The surface this antibody Fv covers is a patch of helices and adjoining loops, where acidic and polar side chains lie among aromatic rings and prolines. It belongs to an IS3/IS911 transposase from Actinomycetes, of which the sequence here may be a single domain.

Target sequence: MPRPYPREFRDDVVRVARNRDDGVTIEQIATDFGVHPMTLTKWMRQADVDEGAKPGKSTNDSEVSPS

Starting design: VH: QVQLVQSGAEVKKPGASVKVSCKAFGYSFTLVNTHWVRQAPGQGLEWVGWIHPKYGFTNYAQKFQGRVTMTRDTSISTAYMELSRLRSDDTAVYYCARILITRERSEIWGQGTMVTVSS VL: DIQMTQSPSSVSASVGDRVTIACRASESVGNLLNWYQQRPGKAPQLLIYAASSLASGVPSRFSGSGSGTDFTLTINSLQPEDFATYYCQQVYGTPGTFGGGTKLEIK

Modelled complex:
Amino acid sequence: MPRPYPREFRDDVVRVARNRDDGVTIEQIATDFGVHPMTLTKWMRQADVDEGAKPGKSTNDSEVSPS
Amino acid sequence: QVQLVQSGAEVKKPGASVKVSCKAFGYSFTLVNTHWVRQAPGQGLEWVGWIHPKYGFTNYAQKFQGRVTMTRDTSISTAYMELSRLRSDDTAVYYCARILITRERSEIWGQGTMVTVSS
Amino acid sequence: DIQMTQSPSSVSASVGDRVTIACRASESVGNLLNWYQQRPGKAPQLLIYAASSLASGVPSRFSGSGSGTDFTLTINSLQPEDFATYYCQQVYGTPGTFGGGTKLEIK
């Protein structure tokens, strides 16, 4: 049965993954949070797309997301 | 210092329930799961499940579905594992562990809680 | 569930020996494979994570290799404190399953 995750949890895990130390893989981050590696990869890909398409967005990827 | 301290040994009869506690000291990682692993005497390690401390999400090994409940109280940094309808083959040392691999290249394990189920 | 098969179940060796322990997963787990050492009466301790990365404080005589389904833990120049039971664990799927263990005994 798939587990629903609140948006805040997904955002937290993605933020940790993006700020990971050198040598730490996405897969290791997923393991620490109990999330399947493919799920985290999907979340990071979706977050990259969302940042390029934020409300009031520009035509490129110059918009800076606050952390 | 960082450590996990578990509740004391328990002796139970078949059909009873047991609730083991696991208190964290020296850190407050709310995004890191607490895992429960058991080991029957002379046997290997068996994963029971995990709980997300911040959100309370759980995931249990299939053999424990319906008999195990994992909870936590974040105000006292404590995780709990309750196992019901105990059988003699539930006799084991029960460990809690928190995984810190991505931040500290380490895991933190509790000292273990012996649960003995006998008639 | 992903099944983990360890071999051998026990090995007898002398101080100074090189020992190799194998672990095989029933399906690919990438490099998401941990190795643990457990001394009698103690909780397990992480030795290797991500198949080949040493955990904090682990001596360099321990090394891990492999990916996918086949993994190896190697202990070079065995020391008296290395006589313990060793477990692999895949952490790719849920549940994170353990191998059956390998008991390393002094000859």

Every structure, contact and binding outcome described here is computed, not measured. Binder residues carry H: for the heavy chain or L: for the light chain, and target residues have no prefix. Numbering runs sequentially along each chain and follows no antibody scheme. Each step mutates the running best, which at first is the starting design.

## Step 1: H:F57L and L:V91L

The variant with H:F57L in CDR-H2 and L:V91L in CDR-L3 is predicted to bind far more tightly than the starting design. The start cannot be placed reliably on the target. Now H:L57 rests against Y5, P6 and F9, while L:L91 lies against T31 and hydrogen-bonds to it through its own backbone. Leucine plausibly suits the rings and the threonine methyl group, though neither mutation is tested alone. Both are carried forward.

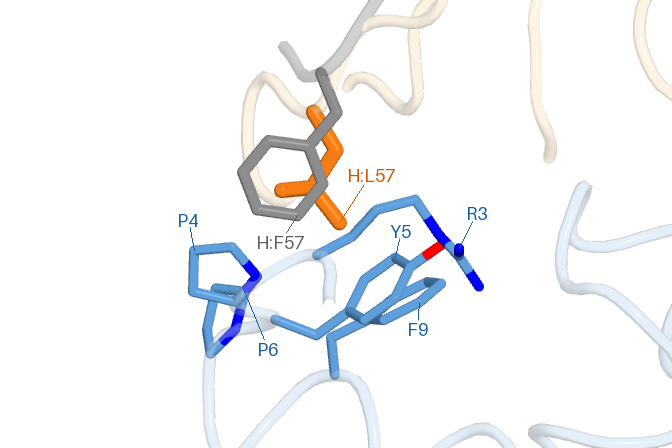
H:F57L beside R3, P4, Y5, P6 and F9, with the old side chain gray, the new one orange and target residues blue. Here and below, any dashes link polar atoms that lie close in one sampled model; the text counts only contacts that most of the models share.

## Step 2: H:L31R, H:N33Q and H:I101Y

For H:L31R and H:N33Q in CDR-H1, with H:I101Y in CDR-H3, the predicted direction of binding is downward. H:R31 loses the leucine's faint touch on F33, and H:Q33 packs against F33 where asparagine hydrogen-bonds to its backbone. H:Y101 keeps T31 and the backbone bond to D32 but leaves Q28.

Elsewhere, L:Y92 gains H36, while H:H52 loses F9 and H:Y55 loses its bond to the E8 backbone. The larger side chains may shift the whole interface. The running best stands.

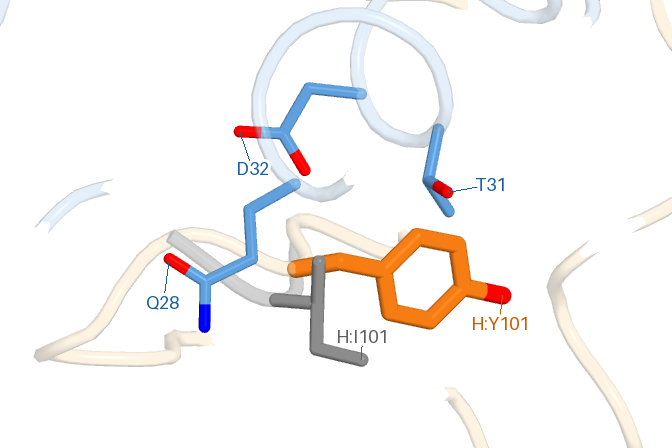
H:I101Y with Q28, T31 and D32.

## Step 3: H:Y55F

With H:Y55F in CDR-H2, the binder is expected to grip the target about the same. Removing the hydroxyl removes hydrogen bonds to D12 and the E8 backbone, but the ring still lies against E8 and F9. This suggests that the ring supplies most of the benefit, perhaps because water can satisfy those polar groups equally well. Tyrosine stays.

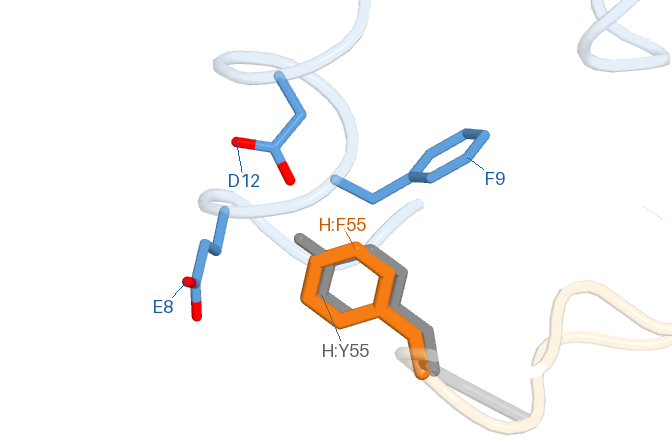
H:Y55F with E8, F9 and D12.

## Step 4: H:H52I and L:L91E

With H:H52I in CDR-H2 and L:L91E in CDR-L3, predicted binding goes down sharply. In the running best, H:H52 meets F9 and L:L91 meets T31, whereas the variant has no dependable bound arrangement. Glutamate may be unwelcome near an acidic helix, or branched isoleucine may fit F9 less well than a flat ring. The two effects cannot be separated, and both mutations are dropped.

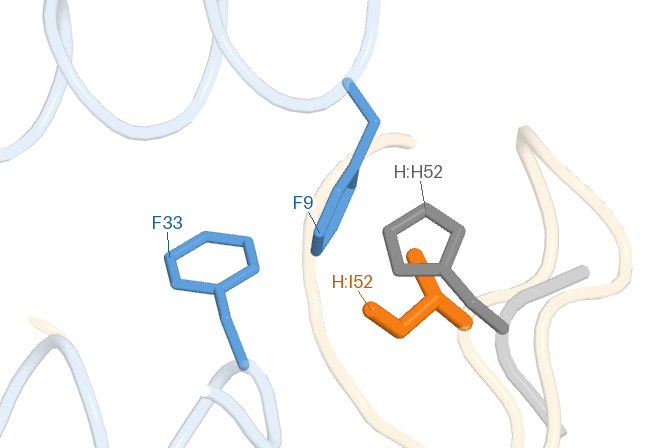
H:H52I with F9 and F33.

## Step 5: H:Y55F, H:L57P and L:N31D

Computationally, the binder carrying H:Y55F, H:L57P and the CDR-L1 mutation L:N31D binds very unfavorably compared with the running best. Its placement is too uncertain to read contacts from. Since H:Y55F is neutral alone, suspicion falls on the others or on the combination. Proline could distort the loop that holds H:L57 against Y5, P6 and F9. Aspartate adds negative charge where L:N31 grazes Q28, near acidic target residues. None is kept.

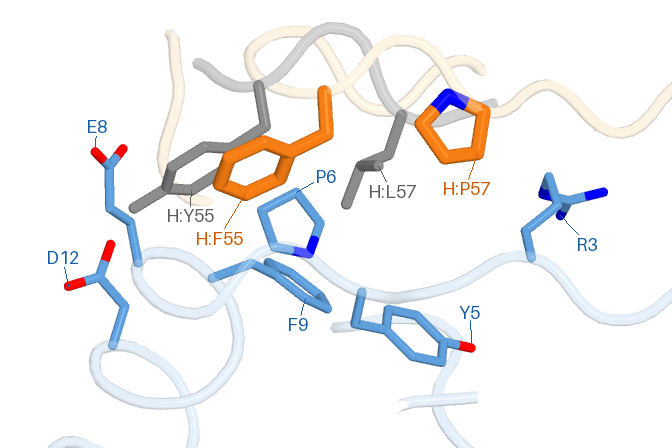
H:Y55F and H:L57P with R3, Y5, P6, E8, F9 and D12.

## Step 6: H:N33M, H:Y55N and H:L57I

Under H:N33M, H:Y55N and H:L57I, modelled affinity moves steeply downward, and no clear binding mode remains. The set replaces the amide that bonds to the F33 backbone, removes the ring lying on E8 and F9, and reshapes the side chain against Y5, P6 and F9. Any of these could contribute, and the running best is unchanged.

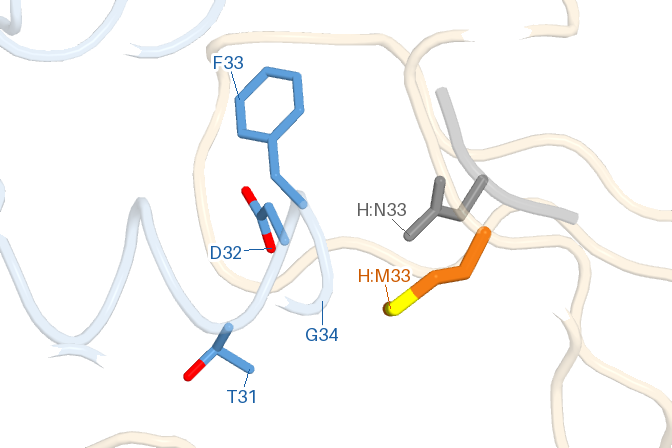
H:N33M with T31, D32, F33 and G34.

## Step 7: H:Y55R

The H:Y55R variant is predicted to bind far less tightly than the running best. Arginine might look like a natural partner for E8 and D12, which the tyrosine contacts, yet the binder no longer settles convincingly on the target. Read alongside the tolerated phenylalanine, this suggests that the position needs an aromatic ring against E8 and F9, and that opposite charge is no substitute. Tyrosine is retained.

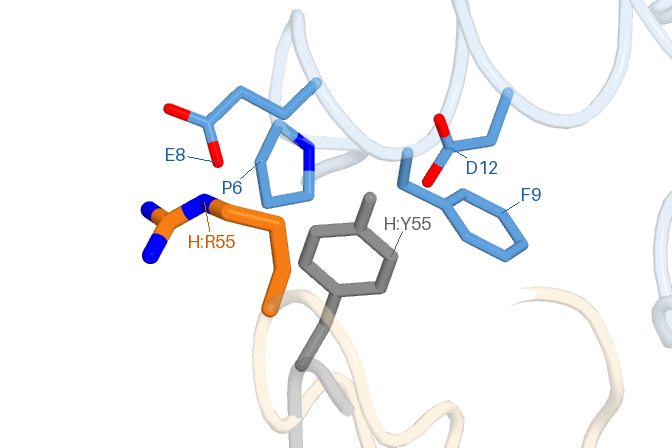
H:Y55R with P6, E8, F9 and D12.

## Step 8: H:I101M

For H:I101M in CDR-H3, the predicted direction of binding is upward. Methionine keeps the packing against Q28 and the backbone hydrogen bond to D32 but gives up T31, and L:Y92 gains contact with H36. A flexible, unbranched side chain may let the neighboring loops seat more comfortably. The H36 contact also appears in step 2, however, so it is not a full explanation. H:I101M joins the running best.

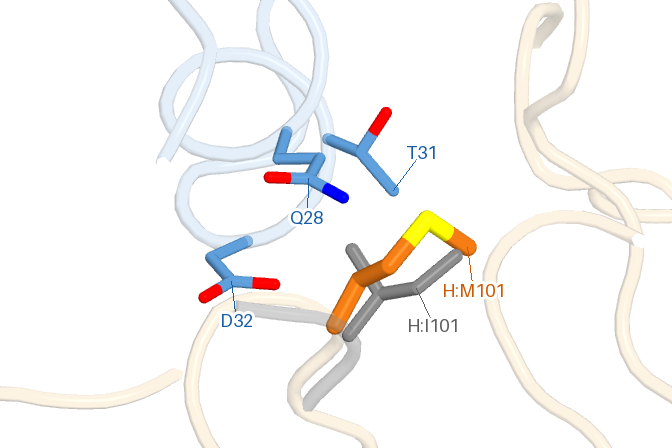
H:I101M with Q28, T31 and D32.

## Step 9: H:L57M, L:L91Y and L:Y92D

With H:L57M, L:L91Y and L:Y92D, the binder is expected to grip the target much worse. In the running best, H:L57 covers P6 and F9, L:L91 meets T31, and L:Y92 lies against H36 and P37. The variant yields no trustworthy complex. Crowding at T31, loss of the ring beside P37 and a poorer fit on F9 are all possible causes. The set is discarded.

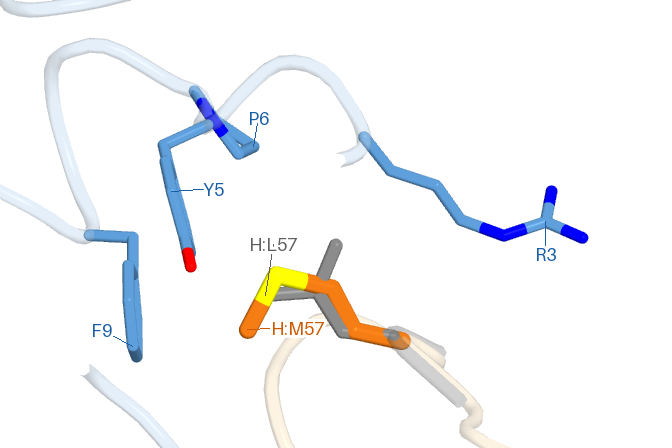
H:L57M with R3, Y5, P6 and F9.

## Step 10: H:L31D, H:T102S and H:S106G

With H:L31D in CDR-H1 and H:T102S and H:S106G in CDR-H3, predicted binding goes up. H:S102 preserves the threonine's backbone and side-chain hydrogen bonds to D32, while shedding its packing against V24, Q28, I29 and D32. H:D31 only brushes F33, as leucine does, and position H:106 has no lasting target contact either way. These contacts do not explain the gain, though they suggest the threonine methyl is dispensable. All three mutations are carried forward.

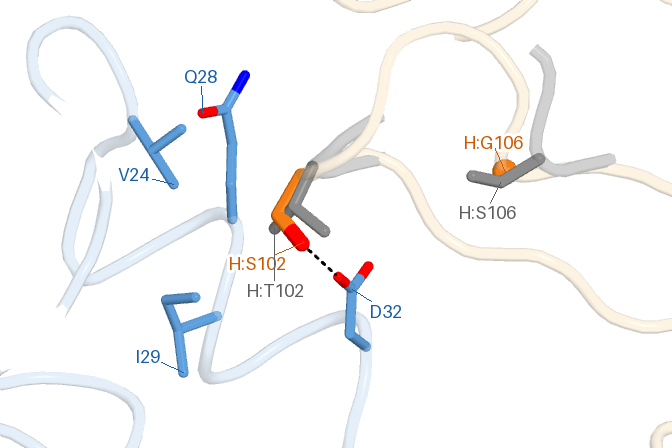
H:T102S and H:S106G with V24, Q28, I29 and D32.

## Step 11: H:N33I and H:L57W

Computationally, the binder carrying H:N33I and H:L57W binds unfavorably compared with the running best. H:N33 hydrogen-bonds to the backbone of D32 and F33, whereas isoleucine makes a backbone-to-backbone bond with D32 and leans on G34. H:W57 adds Y5 to P6 and F9, and both H:M101 and L:A50 make new contacts with Q28.

However, H:K54 loses its salt bridge to D12, and H:Y55 lets go of E8. The bulky tryptophan may displace its CDR-H2 neighbors, although its effect is not isolated. Neither mutation is kept.

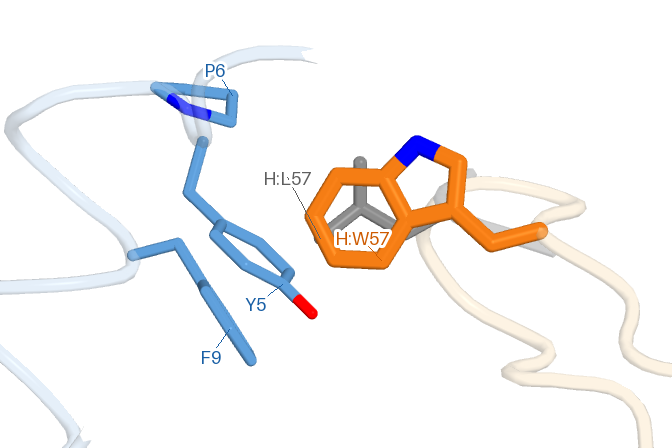
H:L57W with Y5, P6 and F9.

## Step 12: H:W50L and H:M101Y

Under H:W50L in CDR-H2 and H:M101Y, modelled affinity moves far downward. H:W50 lies against G34, which the smaller leucine scarcely reaches. Glycine leaves its backbone exposed, and a broad ring may be well suited to covering it. H:Y101 retains Q28 and the D32 bond and adds T31, but it also features in the setback of step 2, so either mutation could be responsible. Both are dropped.

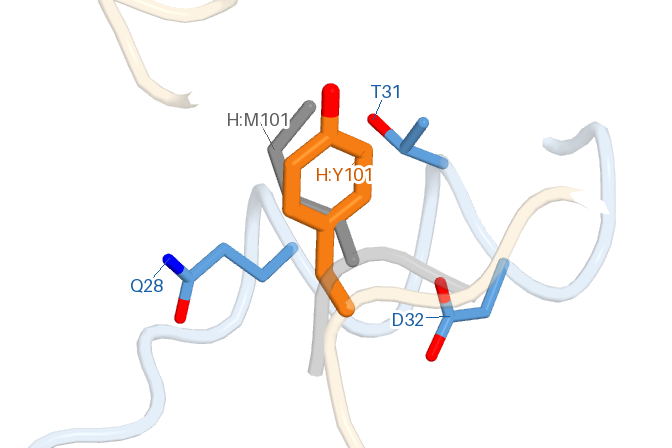
H:M101Y with Q28, T31 and D32.

## Step 13: H:V32H

The H:V32H variant is predicted to bind about as well as the running best. Neither valine nor histidine at this CDR-H1 position makes sustained contact with the target, which probably explains the tolerance. Being in a CDR does not by itself put a residue in the interface. Valine stays.

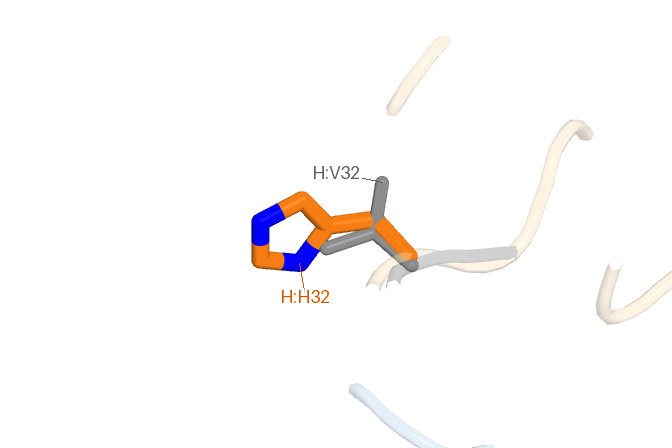
H:V32H, with no target residue near enough to draw.

## Step 14: H:W50S, H:H52M and H:T58Y

For H:W50S, H:H52M and H:T58Y, all in CDR-H2, the predicted direction of binding is downward. H:S50 loses G34, H:M52 contacts F33 in place of F9, and position H:58 remains out of contact. H:M101 gains a backbone hydrogen bond to Q28, which apparently cannot make up for removing the rings against G34 and F9. The running best stands.

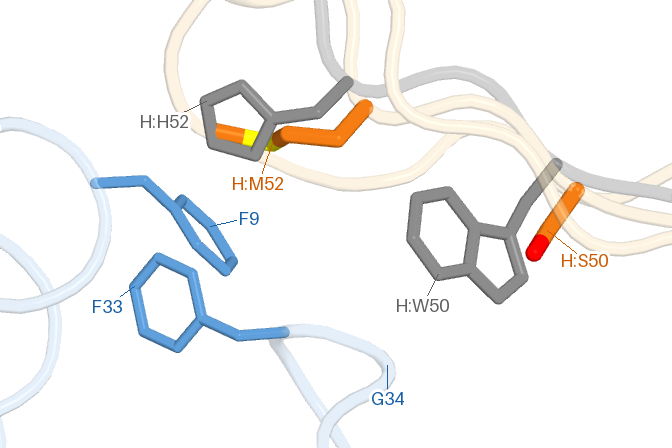
H:H52M and H:W50S with F9, F33 and G34.

## Step 15: H:N33L

With H:N33L, the binder is expected to grip the target about the same. Leucine exchanges the asparagine's hydrogen bonds to the D32 and F33 backbone for packing against those same residues. The two side chains have similar shapes, so a snug nonpolar fit may offset the lost bonds. Asparagine is retained.

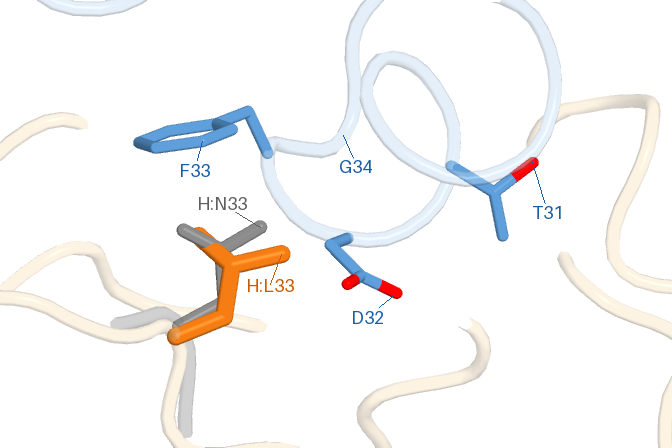
H:N33L with T31, D32, F33 and G34.

## Step 16: H:N33F

With H:N33F, predicted binding goes down. Phenylalanine reaches the rings of F9 and F33, but forfeits the hydrogen bonds and no longer contacts D32. Since leucine loses those bonds without evident cost, the likelier problem is the ring's size or shape. The mutation is dropped.

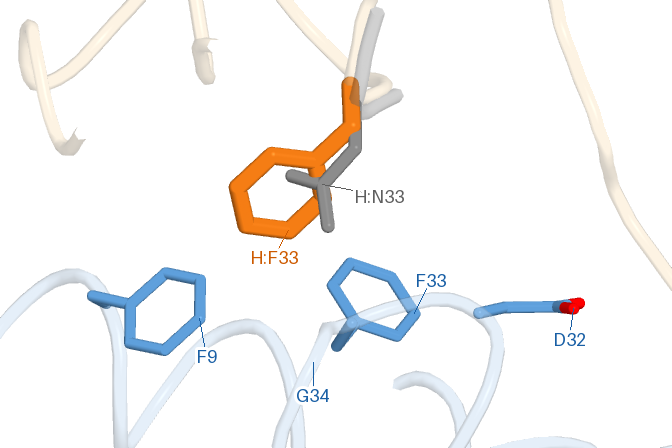
H:N33F with F9, D32, F33 and G34.

## Step 17: H:M101L and L:L32F

Computationally, the binder carrying H:M101L and the CDR-L1 mutation L:L32F binds unfavorably compared with the running best. H:L101 keeps the methionine's contacts and adds packing against T31 and a backbone bond to Q28. L:F32 touches only E27, where leucine covers E27 and Q28. The new shapes may fit this helix less well despite the added contacts, but neither is tested alone. Neither is kept.

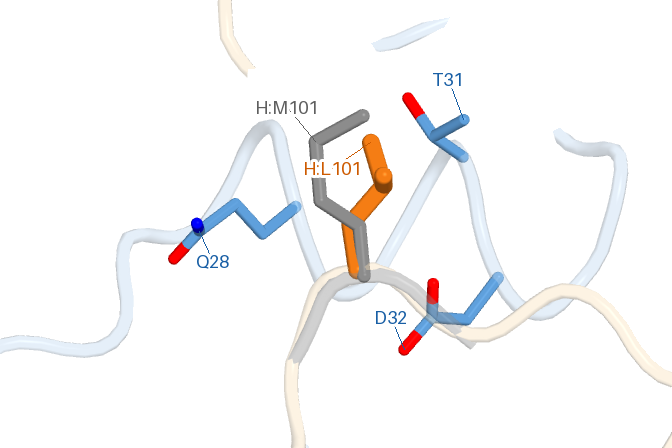
H:M101L with Q28, T31 and D32.

## What this target wants from a binder

The best design overall comes from step 10 and carries H:L31D, H:F57L, H:I101M, H:T102S, H:S106G and L:V91L. It is predicted to bind far better than the start, and its interface is modelled with moderate confidence.

Final design: VH: QVQLVQSGAEVKKPGASVKVSCKAFGYSFTDVNTHWVRQAPGQGLEWVGWIHPKYGLTNYAQKFQGRVTMTRDTSISTAYMELSRLRSDDTAVYYCARILMSRERGEIWGQGTMVTVSS VL: DIQMTQSPSSVSASVGDRVTIACRASESVGNLLNWYQQRPGKAPQLLIYAASSLASGVPSRFSGSGSGTDFTLTINSLQPEDFATYYCQQLYGTPGTFGGGTKLEIK

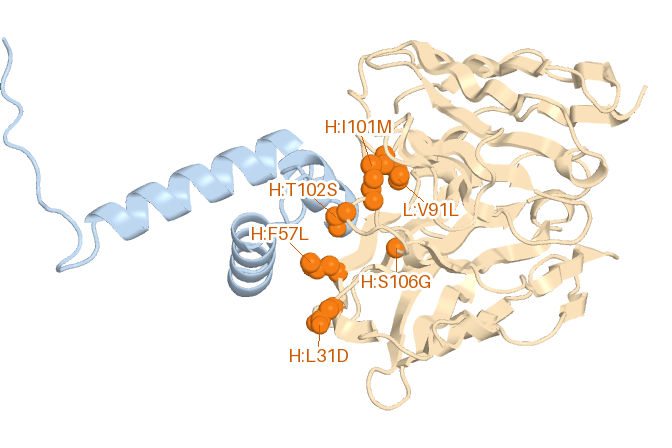
The whole final complex, with the target pale blue, the binder pale orange and side chains that differ from the start as orange spheres.

Around P6, E8, F9 and D12, the predictions favor an aromatic ring at H:55, either tyrosine or phenylalanine. Beside it, the best design has H:L57 and H:H52 against F9 and H:K54 paired with D12.

Along the helix from E27 to F33, the predictions favor flexible methionine at H:101 and a compact asparagine or leucine at H:33. D32 is held by the backbone of H:101 and H:102, by the small hydroxyl-bearing side chain of H:S102 and by packing from H:L100. Leucines at L:32 and L:91 cover E27, Q28 and T31, while the rings of H:W50 and L:Y92 cover the following loop at G34, H36 and P37.

The clearest things to avoid are arginine at H:55 and phenylalanine at H:33, each of which lowers predicted binding alone. Less certainly, because the mutations come in groups, the predictions disfavor shrinking H:W50, replacing H:H52 or H:L57, placing tyrosine at H:101, and adding acidic side chains to the light-chain loops that face the target.